Target, an OmpA-like domain-containing protein from Gammaproteobacteria: MGEYVLTPDADHQLDEIASTLVDEINNGAKSIIISGHTDIQSFVGVPPAESNQRNWELSQKRATSVAKALSKRGIPITRMITTGYGYSQPVAYGHSEVAWAKNRRVEIEVE

Starting antibody Fv, VH and VL: VH: EVQLVESGGGLMRPGGSLKLSCAASGFRVGVREMSWVRQTPEKRLEWVAYIGVFPNNKYYADTEKGRFTISRDNAKNTLYLQLSSLKIEDTAMYYCVRRKTKTRGMYYWGQGTSVTVSS VL: DIKMTQSPSSMYASLGERVTFTCKASQDVNNYLSWFQQRPGKSPKTLIYRASNLVDGVPSRFSGSGSGQDYSLTISSLEYEDMGVYFCLQSQYGPPTFGGGTKLELK

The two are predicted to dock like this:
């Protein structure tokens, strides 16, 4: 849930993504943007501003973990940009585990 | 240039099945967020299905949950929508859609393929 | 899902007239509000993104405004080519959701 270490299921998906990303780079793509996100759950006993910072840090670690995994699969580090958004860019609203699971994500964009 | 060409629509009876295709060019579908959007005869636009860059990241409209399946074939560079258990309410023009920029809310749209479900 | 309410549902206007369409979201969409034009028989085309940013190549007579839950699209001086249906779309939350559309017809 708050993990930034890749799971085996993510490794399988990254194998498929990486082969396609190599094609995109070879066809002139300039950069690969890797964006990390968290849900809105606050850390217990922490003021809102500190909770924002910790979620931002977790989201950055998620993005960096994906970048490292892609680098091992042949994607040049110089072509990857990592960004953490904490919980500022939700894709699902509400206070449910279904919504939070959707927001705990890494997104990849090719330019 | 980015192009999206839908096909596979037709006239169907309720309960039938149909597989729509979207042939893409100018980019690889395997590393893009892709969606299907439909427009009813009343001109309402509805987001039907989504697939993210991570292939397990899929979403469906509540009204279509369990009946439709989004998928893609990276080798053919083609997005699919499998429609099952068709209802009259599924009558619509179906568009293949790709997000255009880093900024949300800008999209490339295909020309659409028409699905008509009638008794 | 975020409900988008557009008004009016249809409108007749004369060439040169200033027209305004409105769009209300069921909750704050943080200016992730786009406006689309659909001419008869054509796919939708983006005019405005992020509430107020004009897409390159779109005539300057189009403008967008608003924030929070309330947004507007204005055509400062209506031209013949502006006939069609106009939709708003929120893209803050998934799934993106459209308003019901406003049909603009020439008087």
């Amino acid at each position: 849930m708050g993990e930034y270490v890749l799971t085996p299921d993510a490794d399988h998906q990254l194998d498929e993504i990486a082969s396609t990303l190599v094609d995109e780079i070879n066809n002139g793509a300039k950069s690969i943007i890797i964006s990390g996100h968290t849900d809105i759950q606050s850390f217990v006993g922490v003021p809102p501003a500190e909770s924002n910072q910790r979620n931002w840090e977790l989201s950055q670690k998620r993005a960096t973990s994906v970048a490292k995994a892609l680098s091992k699969r042949g994607i040049p580090i110089t072509r990857m940009i990592t960004t953490g958004y904490g919980y500022s860019q939700p894709v699902a609203y509400g206070h449910s585990e279904v919504a939070w699971a959707k927001n705990r994500r890494v997104e990849i964009e090719v330019e | 240039e980015v192009q999206l060409v839908e096909s596979g629509g037709g006239l169907m009876r309720p309960g039938g099945s149909l597989k729509l295709s979207c042939a893409a060019s100018g980019f690889r579908v395997g590393v893009r967020e892709m969606s299907w959007v439909r427009q009813t005869p009343e001109k309402r636009l509805e987001w039907v299905a989504y697939i993210g860059v991570f292939p397990n990241n899929k979403y469906y409209a509540d009204t279509e949950k369990g009946r439709f399946t989004i998928s893609r074939d990276n080798a053919k560079n083609t997005l699919y929508l499998q429609l099952s258990s068709l209802k009259i309410e599924d009558t619509a023009m179906y568009y293949c859609v790709r997000r255009k920029t880093k900024t949300r809310g800008m999209y490339y749209w295909g020309q659409g393929t028409s699905v008509t479900v009638s008794s | 899902d975020i409900k988008m309410t557009q008004s009016p549902s249809s409108m007749y206007a004369s060439l040169g007239e200033r027209v305004t369409f409105t769009c209300k979201a069921s909750q704050d969409v943080n200016n992730y509000l786009s406006w689309f034009q659909q001419r008869p028989g054509k796919s939708p085309k983006t005019l405005i993104y992020r509430a107020s940013n004009l897409v390159d190549g779109v005539p300057s007579r189009f403008s967008g405004s608003g924030s929070g839950q309330d947004y507007s699209l204005t055509i400062s001086s209506l031209e013949y080519e502006d006939m069609g249906v106009y939709f708003c779309l929120q893209s803050q939350y998934g799934p993106p959701t459209f308003g019901g559309g406003t049909k603009l017809e020439l008087k």

OmpA-like domains are best known for binding peptidoglycan. The structures and outcomes described here were all computed; none was measured in the laboratory. Antibody residues are numbered sequentially along each chain.

The site combined a helix, a strand and a loop. On the helix, I17, T20 and L21 offered a largely greasy surface, with D9, Q13, D23 and E24 adding polar or acidic groups. The strand running from R105 to E111 alternated hydrophobic residues (V106, I108, V110) with acids (E107, E109, E111), and I33 lay on a neighboring strand. The loop from Y85 to Y93 completed the site.

In the starting model, CDR-H1 and CDR-H2 of VH covered the helix and much of the strand. V31, V53 and F54 supplied hydrophobic contact, while R32 paired with target E24. In CDR-H3, R99 and K102 formed salt bridges with target E109 and E111. VL met the loop mainly through Y93 and G94 of CDR-L3.

## VH R28→S

This edit in CDR-H1 was disfavored by the calculation, and the parent sequence stayed unchanged. R28 had packed against target T20 and E24, and its backbone had hydrogen-bonded to E24. S28 kept the backbone bond and added a side-chain hydrogen bond to E24, but contact with T20 disappeared. Farther away, VH K102 lost its salt bridge with target E111. A plausible reason is that serine gave up arginine's reach and its positive charge beside an acidic patch.

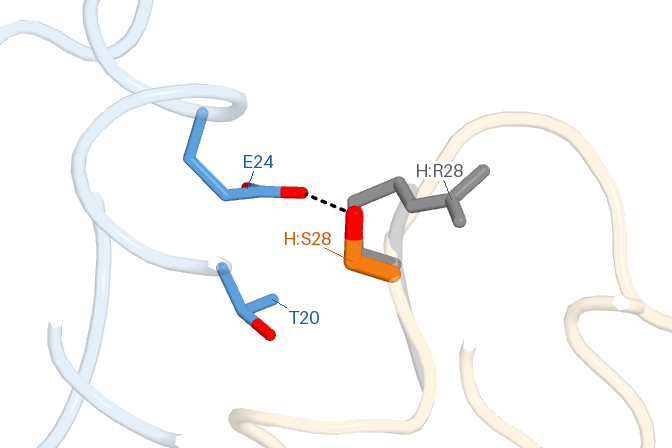
VH R28→S beside target T20 and E24, with the old side chain in gray, the new one in orange and the target residues in blue. These views use one predicted model apiece and draw its polar contacts as dashes; the description keeps to bonds found in a majority of the models.

## VL Q92→N

Shortening this CDR-L3 side chain by one carbon had a negative predicted effect, so Q92 was retained. In the parent model it had made only marginal contact with target P90 and V91. The variant's placement was too uncertain to read new contacts from, and the slight role of Q92 does not explain the loss.

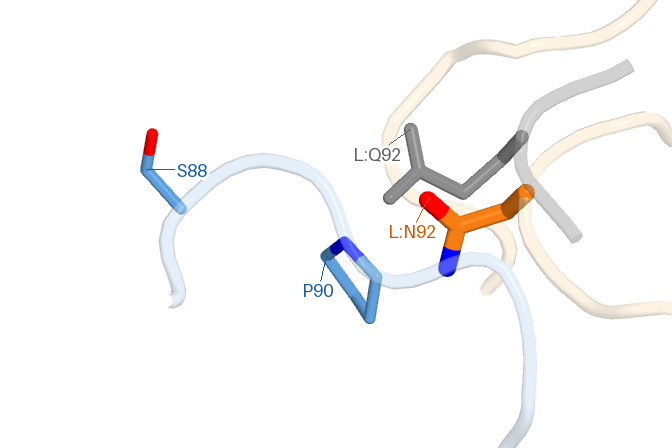
VL Q92→N near target S88 and P90.

## VH V53→I

Predicted binding was far weaker with this edit in CDR-H2, and V53 remained in the parent sequence. V53 had packed against I17 on the target's helix and I108 on its strand. Isoleucine is just as hydrophobic but slightly larger. The model could not place the variant reliably; one possibility is that the space between helix and strand suited the smaller side chain.

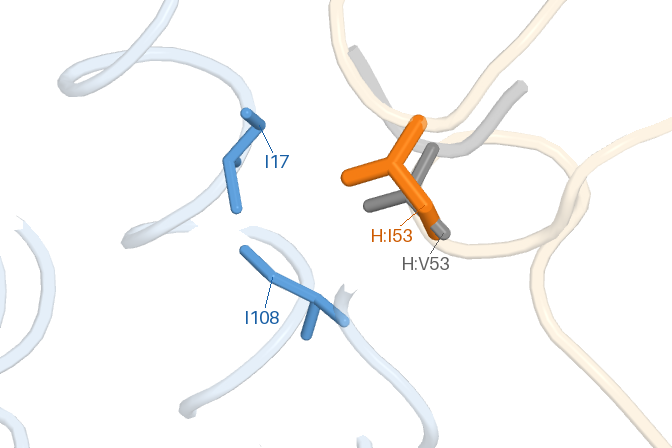
VH V53→I near target I17 and I108.

## VH N56→T, R99→L and K102→L

Together, these three edits were predicted to bind much more weakly, and none was carried forward. N56 had hydrogen-bonded to target D9 with its side chain and to Q13 with its backbone. R99 had formed a salt bridge with E109, and K102 one with E111. No trustworthy arrangement emerged for the variant. Replacing two positive charges with leucines opposite target acids probably contributed, but the shares of the three edits cannot be separated.

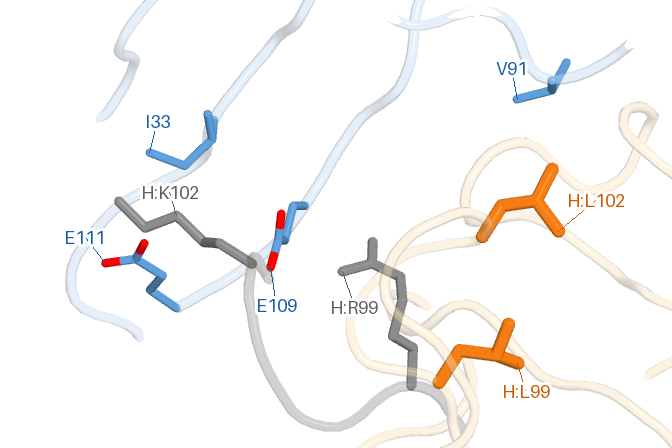
VH R99→L and K102→L near target I33, V91, E109 and E111, with the variant laid onto the parent pose.

## VL Y32→W

This exchange of one aromatic residue for a larger one in CDR-L1 was strongly disfavored by the calculation, and the parent sequence kept Y32. The tyrosine had only grazed target Q89. With the variant's position uncertain, the contacts offer no explanation for so large a predicted loss.

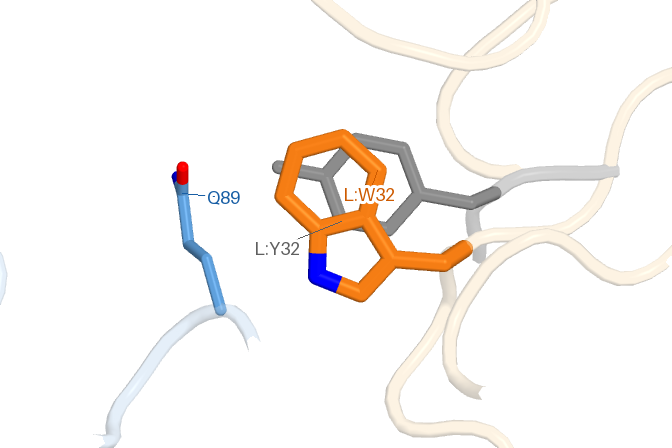
VL Y32→W near target Q89.

## VH F54→L and K100→P, with VL Y32→W

This combination was predicted to bind more tightly, and all three edits entered the parent sequence. In CDR-H2, F54 had packed against target Q13, L14, I17, V106 and I108; the smaller L54 kept Q13, V106 and I108. Neither residue at VH 100 touched the target steadily, nor did W32 in VL.

Elsewhere, the side chain of VH N57 gained a hydrogen bond to the backbone of target V106, and VH Y59 packed against V91. Against that, VH R99 lost its salt bridge with E109, and VH E33 came close to the like-charged E109. The contacts do not settle which edit helped, although Y32→W alone had been unfavorable in the earlier parent.

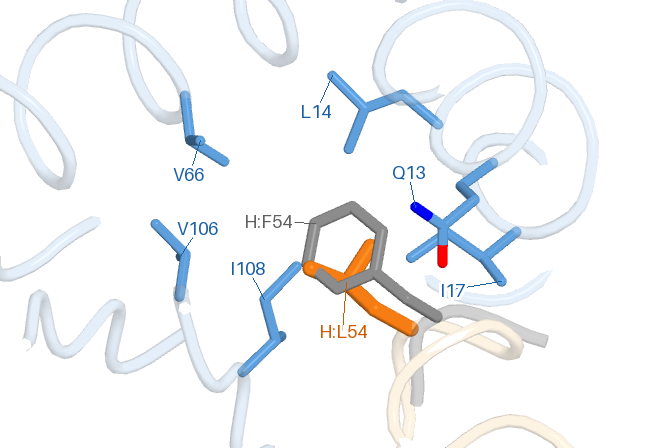
VH F54→L near target Q13, L14, I17, V66, V106 and I108.

## VH P55→F

The predicted effect of this CDR-H2 edit was negative, leaving P55 in place. The proline had packed against target Q13. F55 reached A10 and V106 instead, and its backbone hydrogen-bonded to Q13. Yet neighboring N56 lost its hydrogen bond to D9 and its packing against Q13. The bulky aromatic ring may have gained surface at the expense of N56's polar contacts.

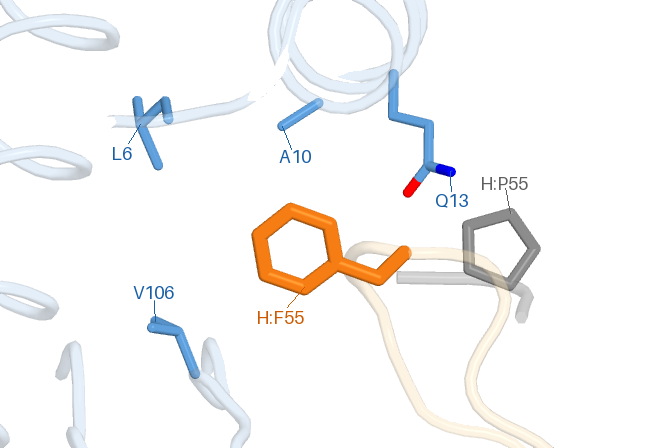
VH P55→F near target L6, A10, Q13 and V106, with the parent binder laid onto the variant pose.

## VH P55→L and Y59→S

Predicted binding was far weaker for this pair, and the parent sequence did not change. P55 had packed against target Q13, while Y59 had covered V91 and the target's own K102. No dependable contacts could be assigned to L55 or S59. Losing the broad tyrosine surface is a likely cost, but the pair does not show how much each edit mattered.

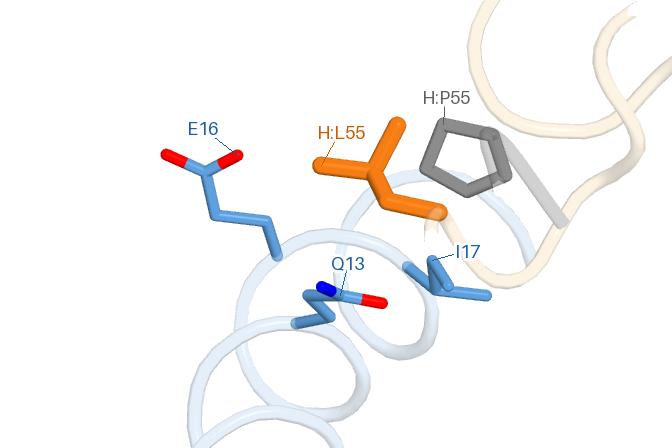
VH P55→L near target Q13, E16 and I17.

## VH V31→D and Y59→N, with VL G94→N

The calculation strongly disfavored this variant, and all three parent residues stayed. V31 had packed against target T20, L21, E24 and V110. Y59 had again covered V91 and K102 of the target, and VL G94 had lightly touched P90, V91 and Y93. The variant had no reliable pose. Aspartate at VH 31 would place a negative charge near target E24, a probable liability, though the other edits may also have contributed.

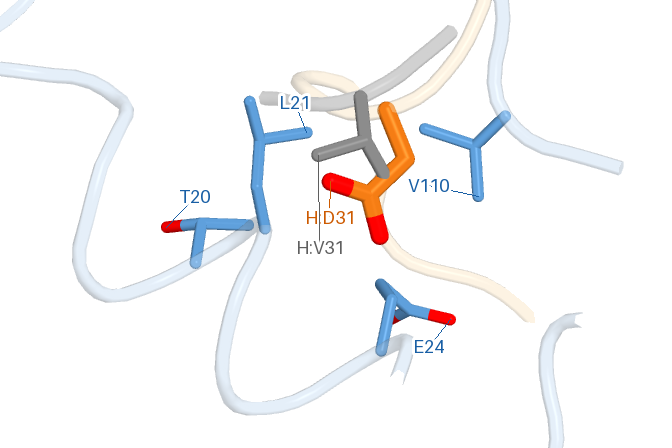
VH V31→D near target T20, L21, E24 and V110.

## VH T103→I, with VL Q92→N

Together these edits had a positive predicted effect, and both joined the parent sequence. In CDR-H3, T103 had hydrogen-bonded to target E111; I103 packed against I33 and E111 instead. In VL, Q92 had made no steady contact, whereas the side chain of N92 hydrogen-bonded to the backbone of S88 and to Q89.

The surrounding contacts shifted too. VH R104 gained a salt bridge with target E111, and VH K102 gained a hydrogen bond to Q89 but lost its salt bridge with E109. New hydrophobic contact and better-placed polar groups fit the result, but the pair cannot be divided. Q92→N alone had been unfavorable in the starting design, so its effect may depend on its surroundings.

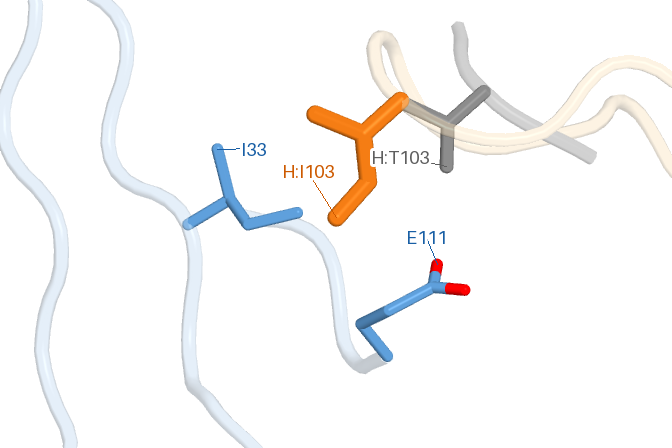
VH T103→I near target I33 and E111.

## VH L54→K, Y59→R and T101→F

This variant was predicted to bind much more weakly, and none of its edits was kept. L54 had packed against target Q13, V106 and I108, Y59 against V91, and T101 against I33, E109 and E111, with a hydrogen bond to E111. The new side chains could not be placed with confidence. Lysine at 54 would bring a charge to a largely hydrophobic patch, one possible cause among the three edits.

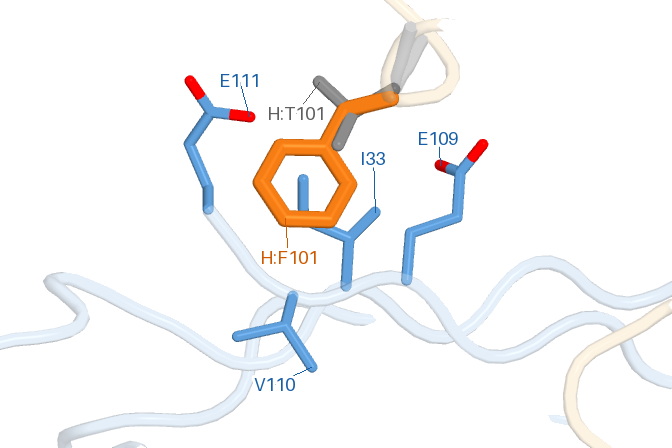
VH T101→F near target I33, E109, V110 and E111, with the variant laid onto the parent pose.

## VH V53→F

Calculated binding was weaker with phenylalanine here, so the parent sequence retained V53. The valine had packed against target I108. F53 made broader contact, reaching I17, T20, L21 and I108, but VH V31 lost its packing against T20 and L21, and VH R28 lost its salt bridge with D23. The larger ring may have taken over surface that V31 already used well.

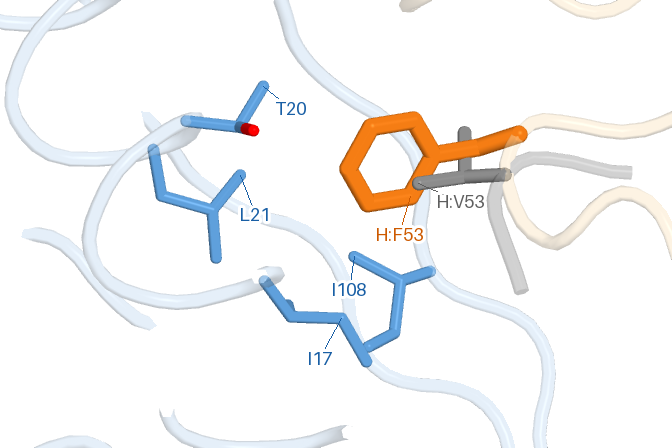
VH V53→F near target I17, T20, L21 and I108.

## VL N92→A

Removing the amide from this CDR-L3 residue was disfavored by the calculation, and N92 stayed. Its hydrogen bonds to the backbone of target S88 and to Q89 vanished, leaving A92 with only light contact around S88, Q89 and P90. VH R28 also lost its salt bridge with D23. The missing polar group offers a simple explanation, since alanine's side chain cannot form those hydrogen bonds.

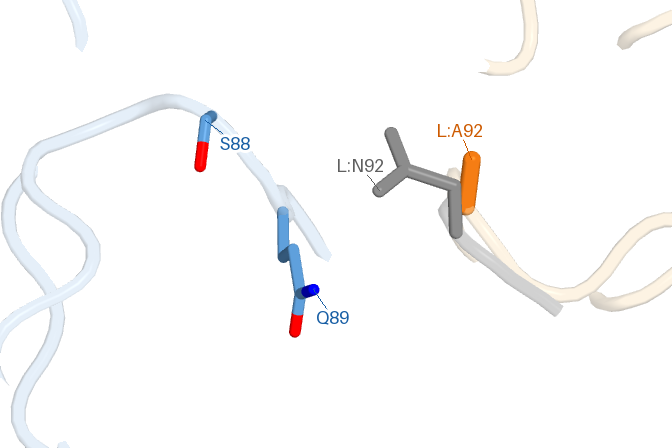
VL N92→A near target S88 and Q89.

## VH V31→H

The predicted effect was strongly negative, and V31 was retained. It had packed against target T20, L21 and E24. The histidine variant had no reliable placement, so its contacts remain unknown. A larger, more polar ring probably suited this partly greasy surface less well than compact valine.

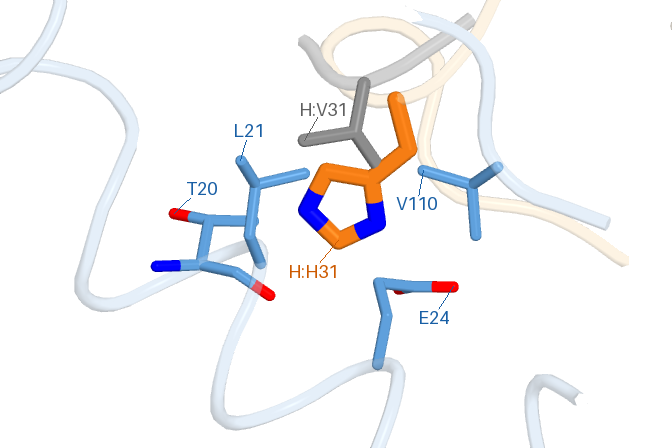
VH V31→H near target T20, L21, E24 and V110.

## VH Y50→I

The calculation found this variant about equal to the parent sequence, which was left unchanged. Y50 had only brushed target V91, and I50 made no steady contact. VH T101 lost its packing against I33, but the overall prediction hardly moved. The small role of Y50 at the interface fits that neutral result.

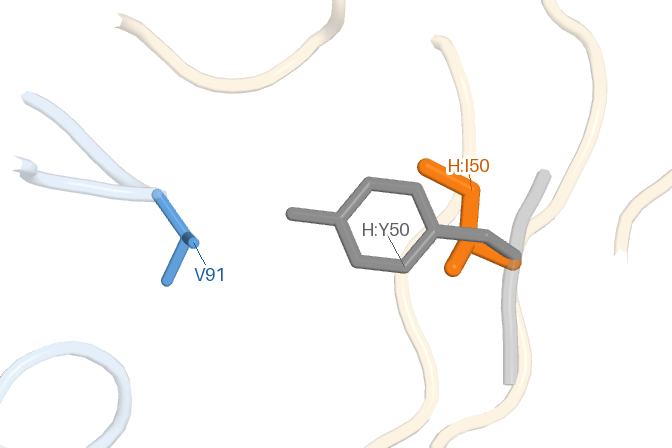
VH Y50→I near target V91.

## VH G30→Q

Predicted binding was stronger with this CDR-H1 edit, and Q30 entered the parent sequence. G30 had made no steady contact with the target. The new side chain hydrogen-bonded to the backbone of E16 and to T20, and also packed against T20. Glutamine probably helped by supplying a polar side chain where glycine had none.

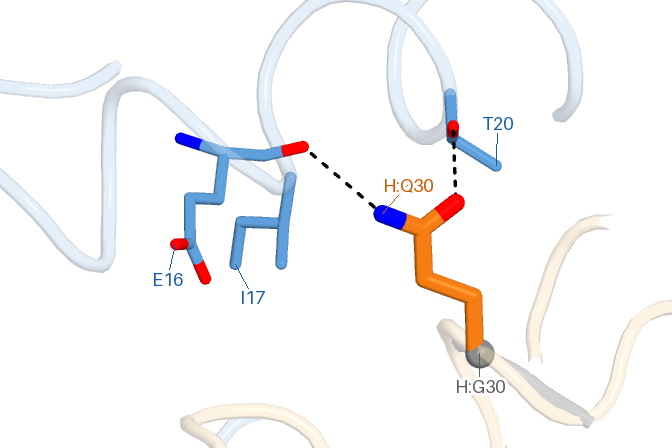
VH G30→Q near target E16, I17 and T20.

## VH N57→D

This CDR-H2 edit was predicted to bind more weakly, and N57 stayed. The asparagine side chain had hydrogen-bonded to the backbone of target V106; D57 made only slight contact there. VH P55 gained packing against E16 and I17, but VH L54 lost contact with V106. Losing the amide's hydrogen bond is the likeliest cost.

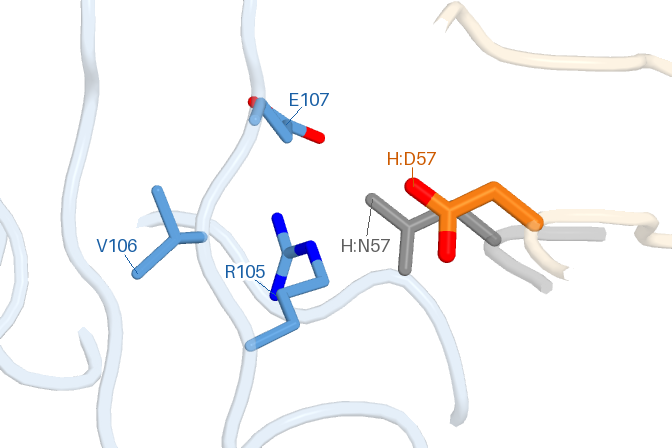
VH N57→D near target R105, V106 and E107.

## The final design

The best design was therefore the parent sequence that included Q30. Relative to the start, it carried G30→Q, F54→L, K100→P and T103→I in VH, and Y32→W and Q92→N in VL. It was predicted to bind far more tightly than the starting design, with a confidently modelled interface.

Final antibody Fv, VH and VL: VH: EVQLVESGGGLMRPGGSLKLSCAASGFRVQVREMSWVRQTPEKRLEWVAYIGVLPNNKYYADTEKGRFTISRDNAKNTLYLQLSSLKIEDTAMYYCVRRPTKIRGMYYWGQGTSVTVSS VL: DIKMTQSPSSMYASLGERVTFTCKASQDVNNWLSWFQQRPGKSPKTLIYRASNLVDGVPSRFSGSGSGQDYSLTISSLEYEDMGVYFCLQSNYGPPTFGGGTKLELK

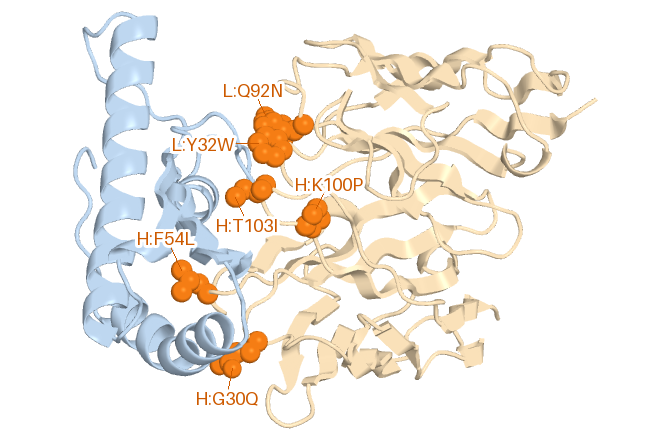
The whole final complex, with the target in pale blue, the binder in pale orange and the side chains that differ from the start as orange spheres.

## What this target wants from a binder

The predictions favor a compact hydrophobic core between the target's helix and strand. Valine suited VH 31 and 53: histidine at 31, and isoleucine or phenylalanine at 53, each weakened predicted binding. Leucine at VH 54 belonged to a favorable combination, while lysine there appeared in an unfavorable one. Proline at 55 was preferred to phenylalanine.

Around that core, polar side chains need suitable partners. Q30 and N57 in VH reached the backbone of the helix and strand, and N92 in VL reached the loop. Aspartate at VH 57 and alanine at VL 92 lost those hydrogen bonds.

The target's acids favor positive charge nearby. R28 outperformed serine in the prediction, and R32, K102 and R104 formed salt bridges in the final model. Leucines at VH 99 and 102 came with a large loss, though alongside another edit. Aspartate at VH 31 carried a similar warning. VH E33 still sat close to target E107 and E109, a possible weakness that no variant tested.

At the target's loop, VH Y59 appears worth keeping: serine, asparagine and arginine all occurred in strongly disfavored variants, though never alone. I103 in VH added contact with I33 within a favorable pair. Context also matters, because VL Y32→W and Q92→N were each unfavorable alone in the starting design yet belonged to combinations that improved the prediction.